User: The target is a UrcA family protein from Xanthobacteraceae: MRSLILALVGAGVMTSAAQAEPILPAQDRAGALLKYQLLVVQDRRATLEAFTGKSMRNQAVFQNLDACTLRQTTEDGAAGMRLSKVIAACVKELNL

The starting antibody Fv, numbered sequentially along its heavy (H:) and light (L:) chains, is: VH: QVQLQESGGDLVKPGGSLRLSCAASGFTSDYPAMNWVRQAPGKGLEWLSSISRRGNDKNYADSVKGRFTISRDNAKNSLYLQMNSLRAEDTAVYYCARPDFERGLGFALAYWGQGTLVTVSS VL: QSALTQPPSASGSPGQSVTISCTGTSSDTGKYGGVSWYQQHPGKAPKLMIYEDSLRPSGVPDRFSGSKSGNTASLTVSGLQAEDEADYFCSSVREGNRYVFGGGTKLTVL

This is the structural model for those sequences.
């Protein structure tokens, strides 16, 4: 069963509290790597799955790829790095 | 075993300068972003500054911007804080701290030194 | 003035539970950034107790738990023991390796 979507009620639009969500490949623009650093673990996992097309259910695979990706957020010039290129470089480094 | 040890805390007069060091040991090949955090006596924690892995992206809290300079020397596994134009409100214990991505702890500050006391007094 | 608001004190008797709140903006405690919690005994460095809202580092007892709802994070200490008497700080990270701390809560075990 997929996510429940709140319906519009009456004349108003229901608003919910803002929440972080995974970054999708279509959203891979300048600043995406720095946004990755702000995601909670659930959304980082989903982001890595979306960018790699691989399951991140294996904890060791996820933890290593996530650690590599997070390290890149602390590099000089991280604001200009593309998240897809960082993830691809980390996949290559880890032989995934 | 990963360890951080601050040094260089001293008694200085207002308007004076001081340079703090933080020596890191037990790290492998990871050069993490590093941070300075201070705590005035009886007060809370105040983040002061961070520095990128290679040392060229630096950030400062407004309270110290323009007076303090963070730097690092990765060959020596050392972090520095140059403090100029010191004032009484800079009196605090100064800590270095860093995250641990390899343990999966995200950006939480997993490692702290024991602190070095800076006292600014006439 | 701290960007993260904590009560200045909290107390409980041995064996009871105490919850400490930490409230920030949507960007600090809501939409972005996992909240961390640090324990600090007098004269000691802070120790990481909770990260990313609810996760415990290895070695932290499971009687320490974290949660977040809306813009408010909470640290709950259950089964209070004398050694839990300490200062507790919440923290979040902002973009670019910038940290913010709450003002701290002194927990007293009665």

Reply: All structures and binding outcomes here are computed, not measured.

User: Would L:Gly34Pro disrupt binding to the target?

Reply: No, it enhances predicted binding. In CDR-L1, glycine only grazes the target's Val40 (unprefixed residues are the target's). Proline rests against both Leu39 and Val40, and that nonpolar contact probably outweighs the lost backbone hydrogen bond between L:Gly33 and Leu38. This variant becomes the running best.

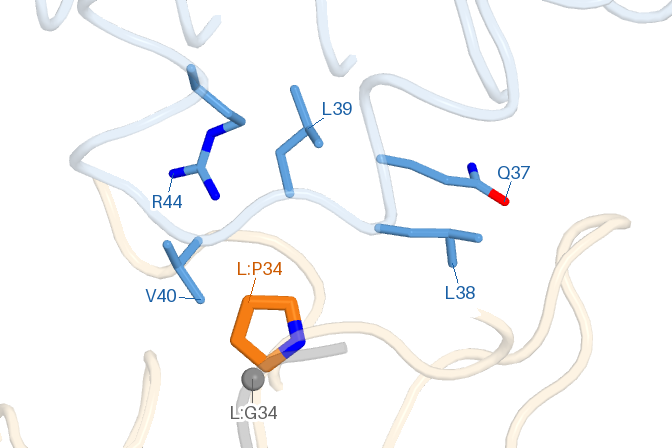
L:Gly34Pro beside Leu38, Leu39 and Val40, with the old side chain gray, the new one orange and target residues blue. Dashes in these pictures mark polar contacts in a single prediction; a bond that most other predictions lack is treated as absent in the text.

User: True or false: with H:Arg53Tyr, the binder no longer binds as well as the running best.

Reply: True, it is predicted to bind far less well. This CDR-H2 arginine forms a salt bridge with Glu75 and a backbone hydrogen bond with Thr74. Neutral tyrosine keeps neither and only brushes Glu75, suggesting that the charge pairing matters.

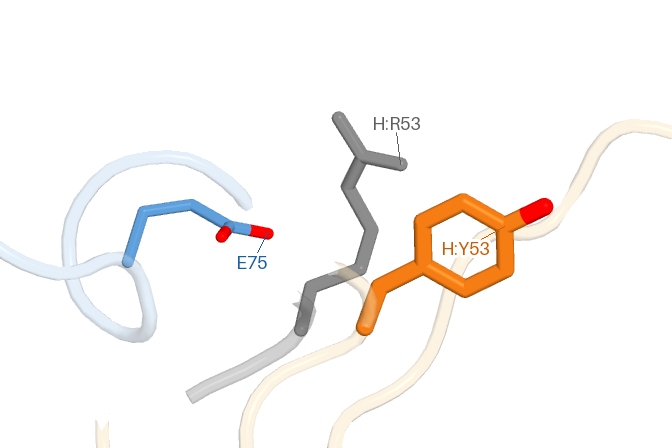
H:Arg53Tyr beside Glu75.

User: Is H:Asp30Ile with L:Asn97Arg something I'd regret ordering?

Reply: Probably; predicted binding gets worse. H:Asp30 in CDR-H1 hardly reaches Arg71, and isoleucine makes no lasting contact. In CDR-L3, arginine keeps the asparagine's hydrogen bond to Thr73 and adds contact with Thr74, but gives up the hydrogen bonds to Gln37. That is a plausible cost, though neither change is tried alone.

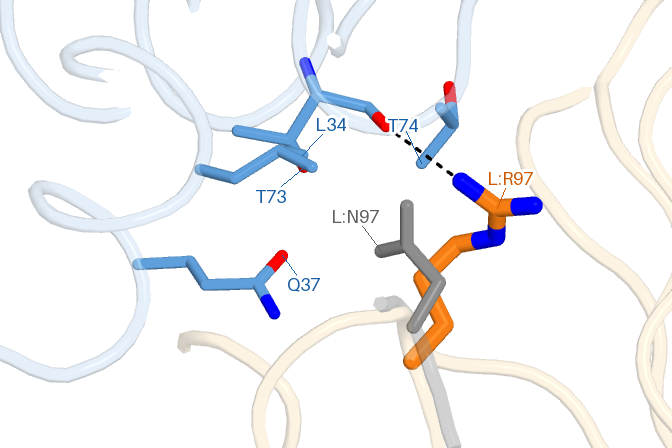
L:Asn97Arg beside Gln37, Thr73 and Thr74.

User: Tighter or looser binding after H:Asp57Tyr?

Reply: Neither, really, in the prediction. Tyrosine removes a negative charge near Asp76 and lies across Thr74, Glu75 and Asp76. However, the aspartate's hydrogen bond to the Gly77 backbone goes, as does the one from H:Ser52 to Asp76. Gains and losses seem to cancel, so the running best stays.

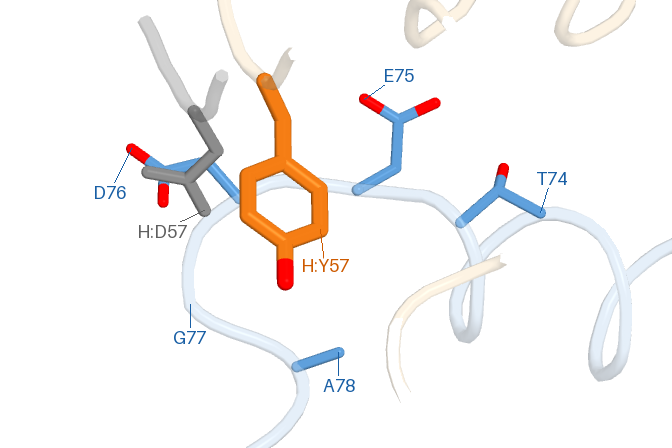
H:Asp57Tyr beside Thr74, Glu75, Asp76 and Gly77.

User: Does the H:Phe107Glu variant still hold onto the target as well as before?

Reply: No, its modelled hold is much weaker. This CDR-H3 phenylalanine sits against Gln37, Leu70 and Thr74, whereas glutamate reaches only Gln37. A charge is likely a poor fit for this partly nonpolar surface.

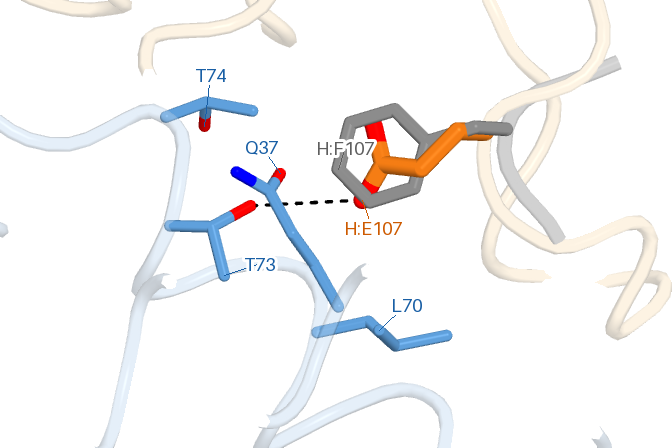
H:Phe107Glu beside Gln37, Leu70 and Thr74.

User: I only have budget for variants that improve binding. Does L:Gly33Arg qualify?

Reply: It doesn't; predicted binding drops sharply. Glycine lightly touches Leu38, and arginine finds no stable partner. That small loss hardly explains the drop, but CDR-L1 may need glycine's small size or backbone freedom.

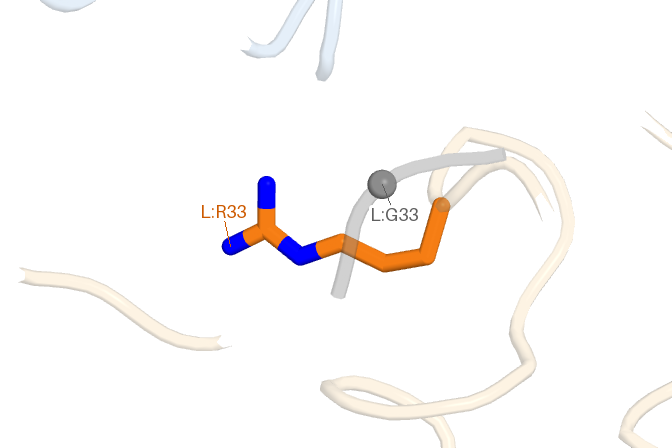
L:Gly33Arg, with the old binder laid onto the new pose and no target residue close enough to draw.

User: Would H:Arg53Asp disrupt binding?

Reply: Yes, predicted binding is severely disrupted, and no reliable pose emerges. Aspartate would face Glu75 with a like charge where arginine forms a salt bridge. Together with the tyrosine result, this points to a need for positive charge here.

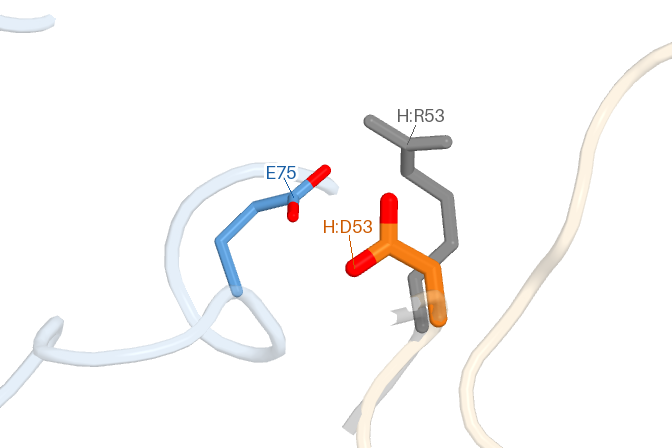
H:Arg53Asp beside Glu75, with the variant laid onto the earlier design's pose.

User: True or false: with H:Arg54Tyr, the binder no longer matches the running best.

Reply: True, it is expected to bind far less well, and its placement is uncertain. Arginine only skims Glu75 and Asp76, so direct contacts explain little. Its positive charge may still complement that acidic loop in a way an aromatic ring cannot.

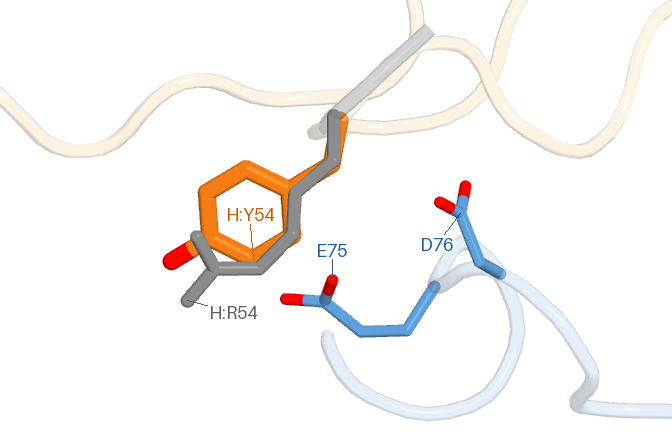
H:Arg54Tyr near Glu75 and Asp76, with the variant laid onto the earlier design's pose.

User: Would I regret ordering H:Asn56Asp?

Reply: Probably; predicted binding gets much worse, with no dependable pose. Asparagine lies against Asp76 and makes both side-chain and backbone hydrogen bonds with it. Aspartate has nearly the same shape, but its side chain cannot donate a hydrogen bond and would likely repel Asp76.

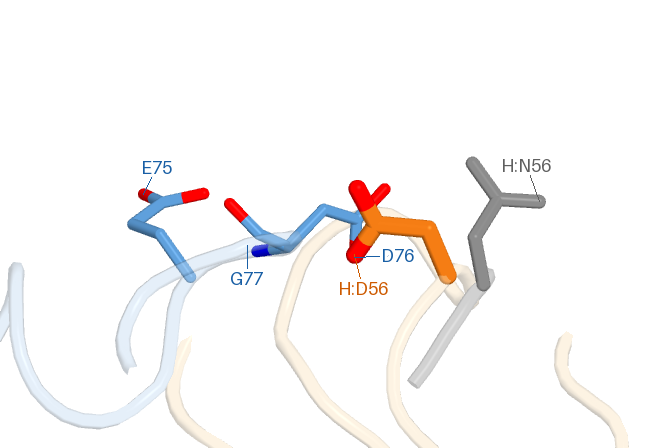
H:Asn56Asp near Glu75, Asp76 and Gly77, with the variant laid onto the earlier design's pose.

User: Tighter or looser after L:Gly33Ala?

Reply: Much looser, by prediction, and the complex cannot be placed with confidence. Glycine's faint contact with Leu38 doesn't account for that. Since even a methyl group is costly, the loop may need a backbone shape that glycine adopts most easily.

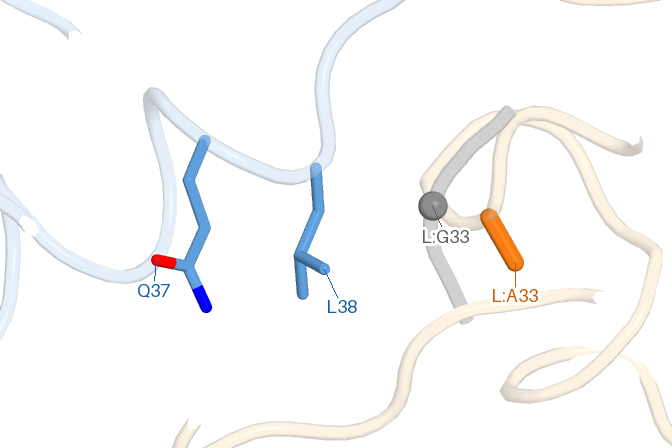
L:Gly33Ala near Gln37 and Leu38.

User: With H:Arg54Lys and L:Glu95Leu, does the binder hold on as well as before?

Reply: Yes, and even better in the prediction. Lysine keeps the positive charge and settles against Asp76, with a backbone hydrogen bond there and another from neighboring H:Gly55. In CDR-L3, leucine trades glutamate's salt bridge with Lys35 for packing against Leu34, Lys35 and Leu38, a largely nonpolar stretch of helix. Either change could be responsible, and both enter the running best.

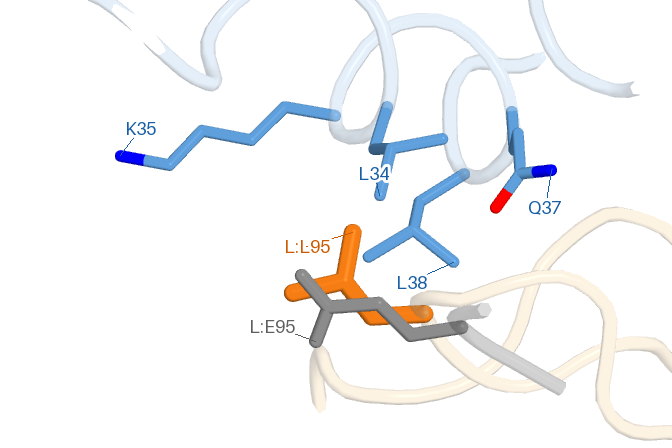
L:Glu95Leu beside Leu34, Lys35 and Leu38.

User: If I only pay for improvements, does L:Gly33Ala with L:Arg94Lys qualify?

Reply: It doesn't; computed binding goes down. Alanine loses glycine's light contact with Gln37 and Leu38, while lysine grazes them just as arginine does. L:Pro34 also leaves Leu39, and L:Asn97 loses Thr73 and Thr74. Given its earlier result alone, alanine is the likelier cause.

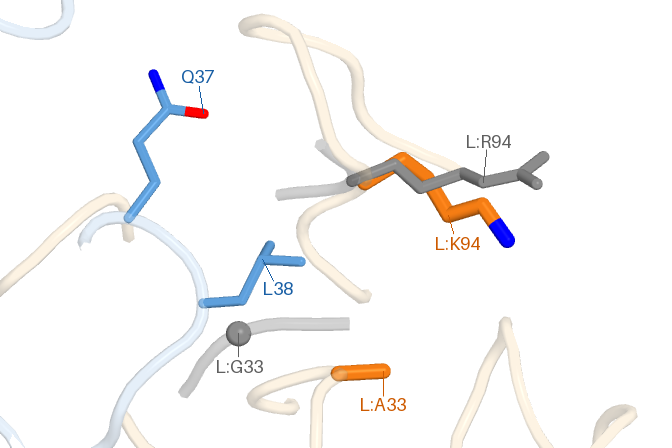
L:Gly33Ala and L:Arg94Lys near Gln37 and Leu38.

User: Would H:Phe101Ala disrupt binding?

Reply: Yes, modelled binding is badly disrupted. This CDR-H3 ring covers Leu70, Arg71 and Thr74, while alanine scarcely reaches Ala67 and Leu70. Backbone hydrogen bonds from CDR-L3 to Gln37 also vanish, so the ring's bulk may help seat the wider interface.

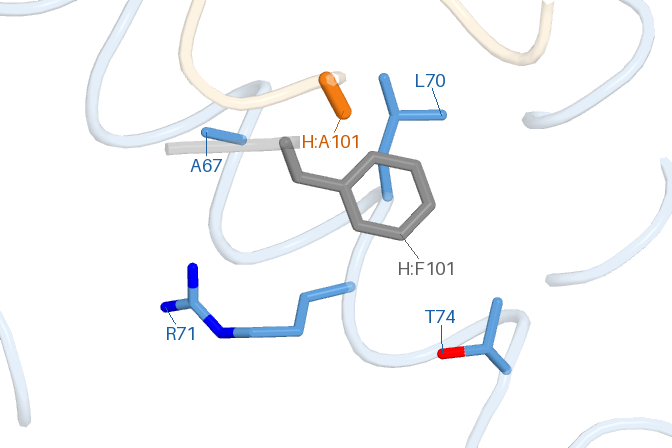
H:Phe101Ala beside Ala67, Leu70, Arg71 and Thr74.

User: True or false: with L:Glu52Leu, the binder no longer binds as well as the running best.

Reply: False; it is predicted to bind about as well. This CDR-L2 glutamate touches Val41 and forms a salt bridge with Arg44. With leucine the pose shifts: it meets Ala67 and Leu70, while H:Phe101 loses Leu70 and Thr74. This looks like an even trade, and the running best keeps glutamate.

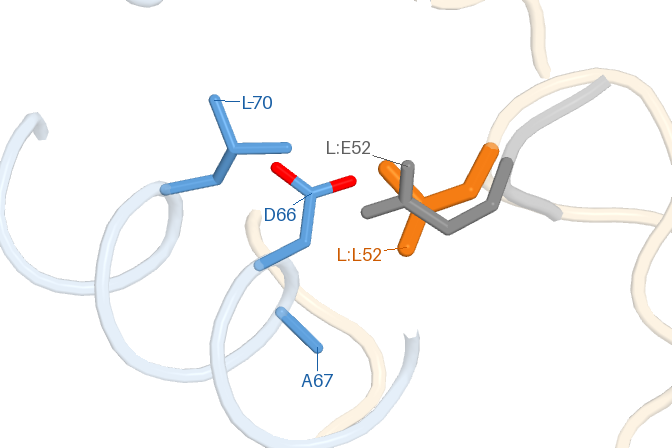
L:Glu52Leu near Asp66, Ala67 and Leu70, with the old binder laid onto the new pose.

User: Is L:Ser26Leu an order I'd regret?

Reply: Not really; predicted binding is essentially unchanged. Neither residue makes a persistent target contact from this part of CDR-L1, so the added nonpolar surface presumably has nothing to grip. Serine stays.

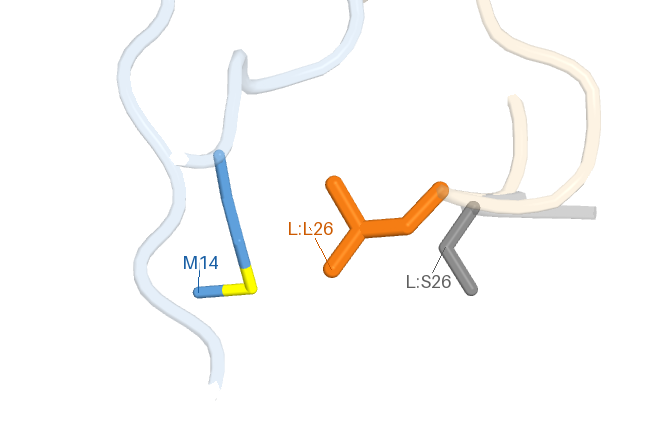
L:Ser26Leu with the target's Met14.

User: Tighter or looser after H:Phe107Met?

Reply: Tighter, as modelled. Methionine keeps the contacts with Gln37 and Thr74 but drops Leu70, so the contacts alone don't explain the gain. It stays nonpolar, unlike glutamate, and its flexibility may suit the space better than a rigid ring. The change is kept.

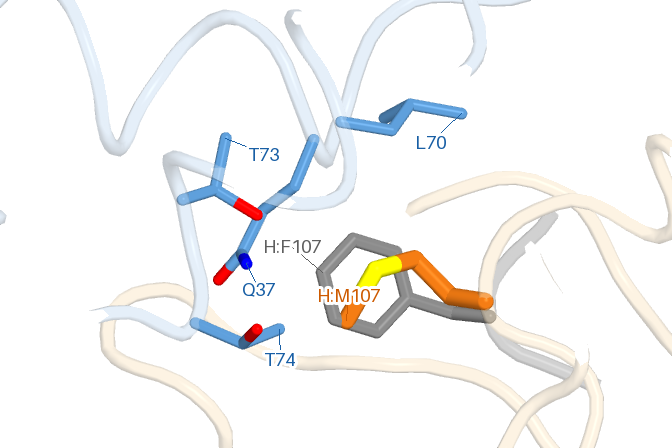
H:Phe107Met beside Gln37, Leu70 and Thr74.

User: Which design is best overall?

Reply: That variant, which combines L:Gly34Pro, H:Arg54Lys, L:Glu95Leu and H:Phe107Met. It has a confidently modelled interface and is predicted to bind far better than the start.

Its sequence is: VH: QVQLQESGGDLVKPGGSLRLSCAASGFTSDYPAMNWVRQAPGKGLEWLSSISRKGNDKNYADSVKGRFTISRDNAKNSLYLQMNSLRAEDTAVYYCARPDFERGLGMALAYWGQGTLVTVSS VL: QSALTQPPSASGSPGQSVTISCTGTSSDTGKYGPVSWYQQHPGKAPKLMIYEDSLRPSGVPDRFSGSKSGNTASLTVSGLQAEDEADYFCSSVRLGNRYVFGGGTKLTVL

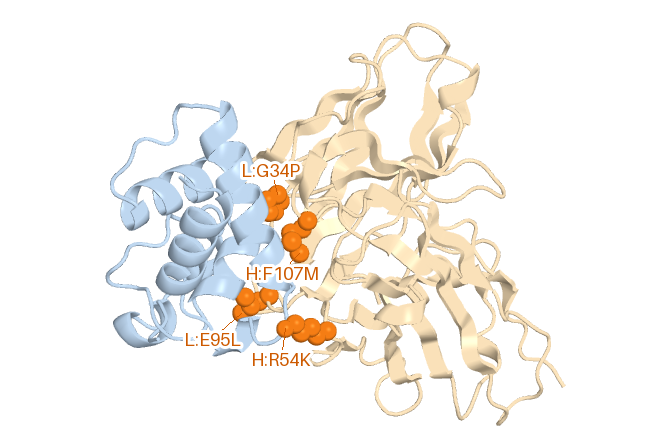
The whole final complex, with the target pale blue, the binder pale orange and side chains that differ from the start as orange spheres.

User: What does this target want from a binder?

Reply: At the acidic Glu75–Asp76 loop, the predictions favor positive charge and hydrogen-bond donors: H:Arg53, lysine or arginine at H:54, and H:Asn56. Against the helix carrying Leu70 and Thr74, they favor the bulky ring of H:Phe101 and a nonpolar H:107, with methionine the best tried.

Around Leu34, Leu38 and Leu39, they favor nonpolar packing from L:Pro34 and possibly L:Leu95, whose effect is not isolated. L:Asn97 also seems worth keeping for its hydrogen bonds to Gln37 and Thr73. H:57, L:26 and L:52 tolerate the changes tried, without benefit.

The predictions argue against aspartate at H:53 or H:56, tyrosine at H:53 or H:54, glutamate at H:107, shrinking H:Phe101 and adding a side chain at L:Gly33.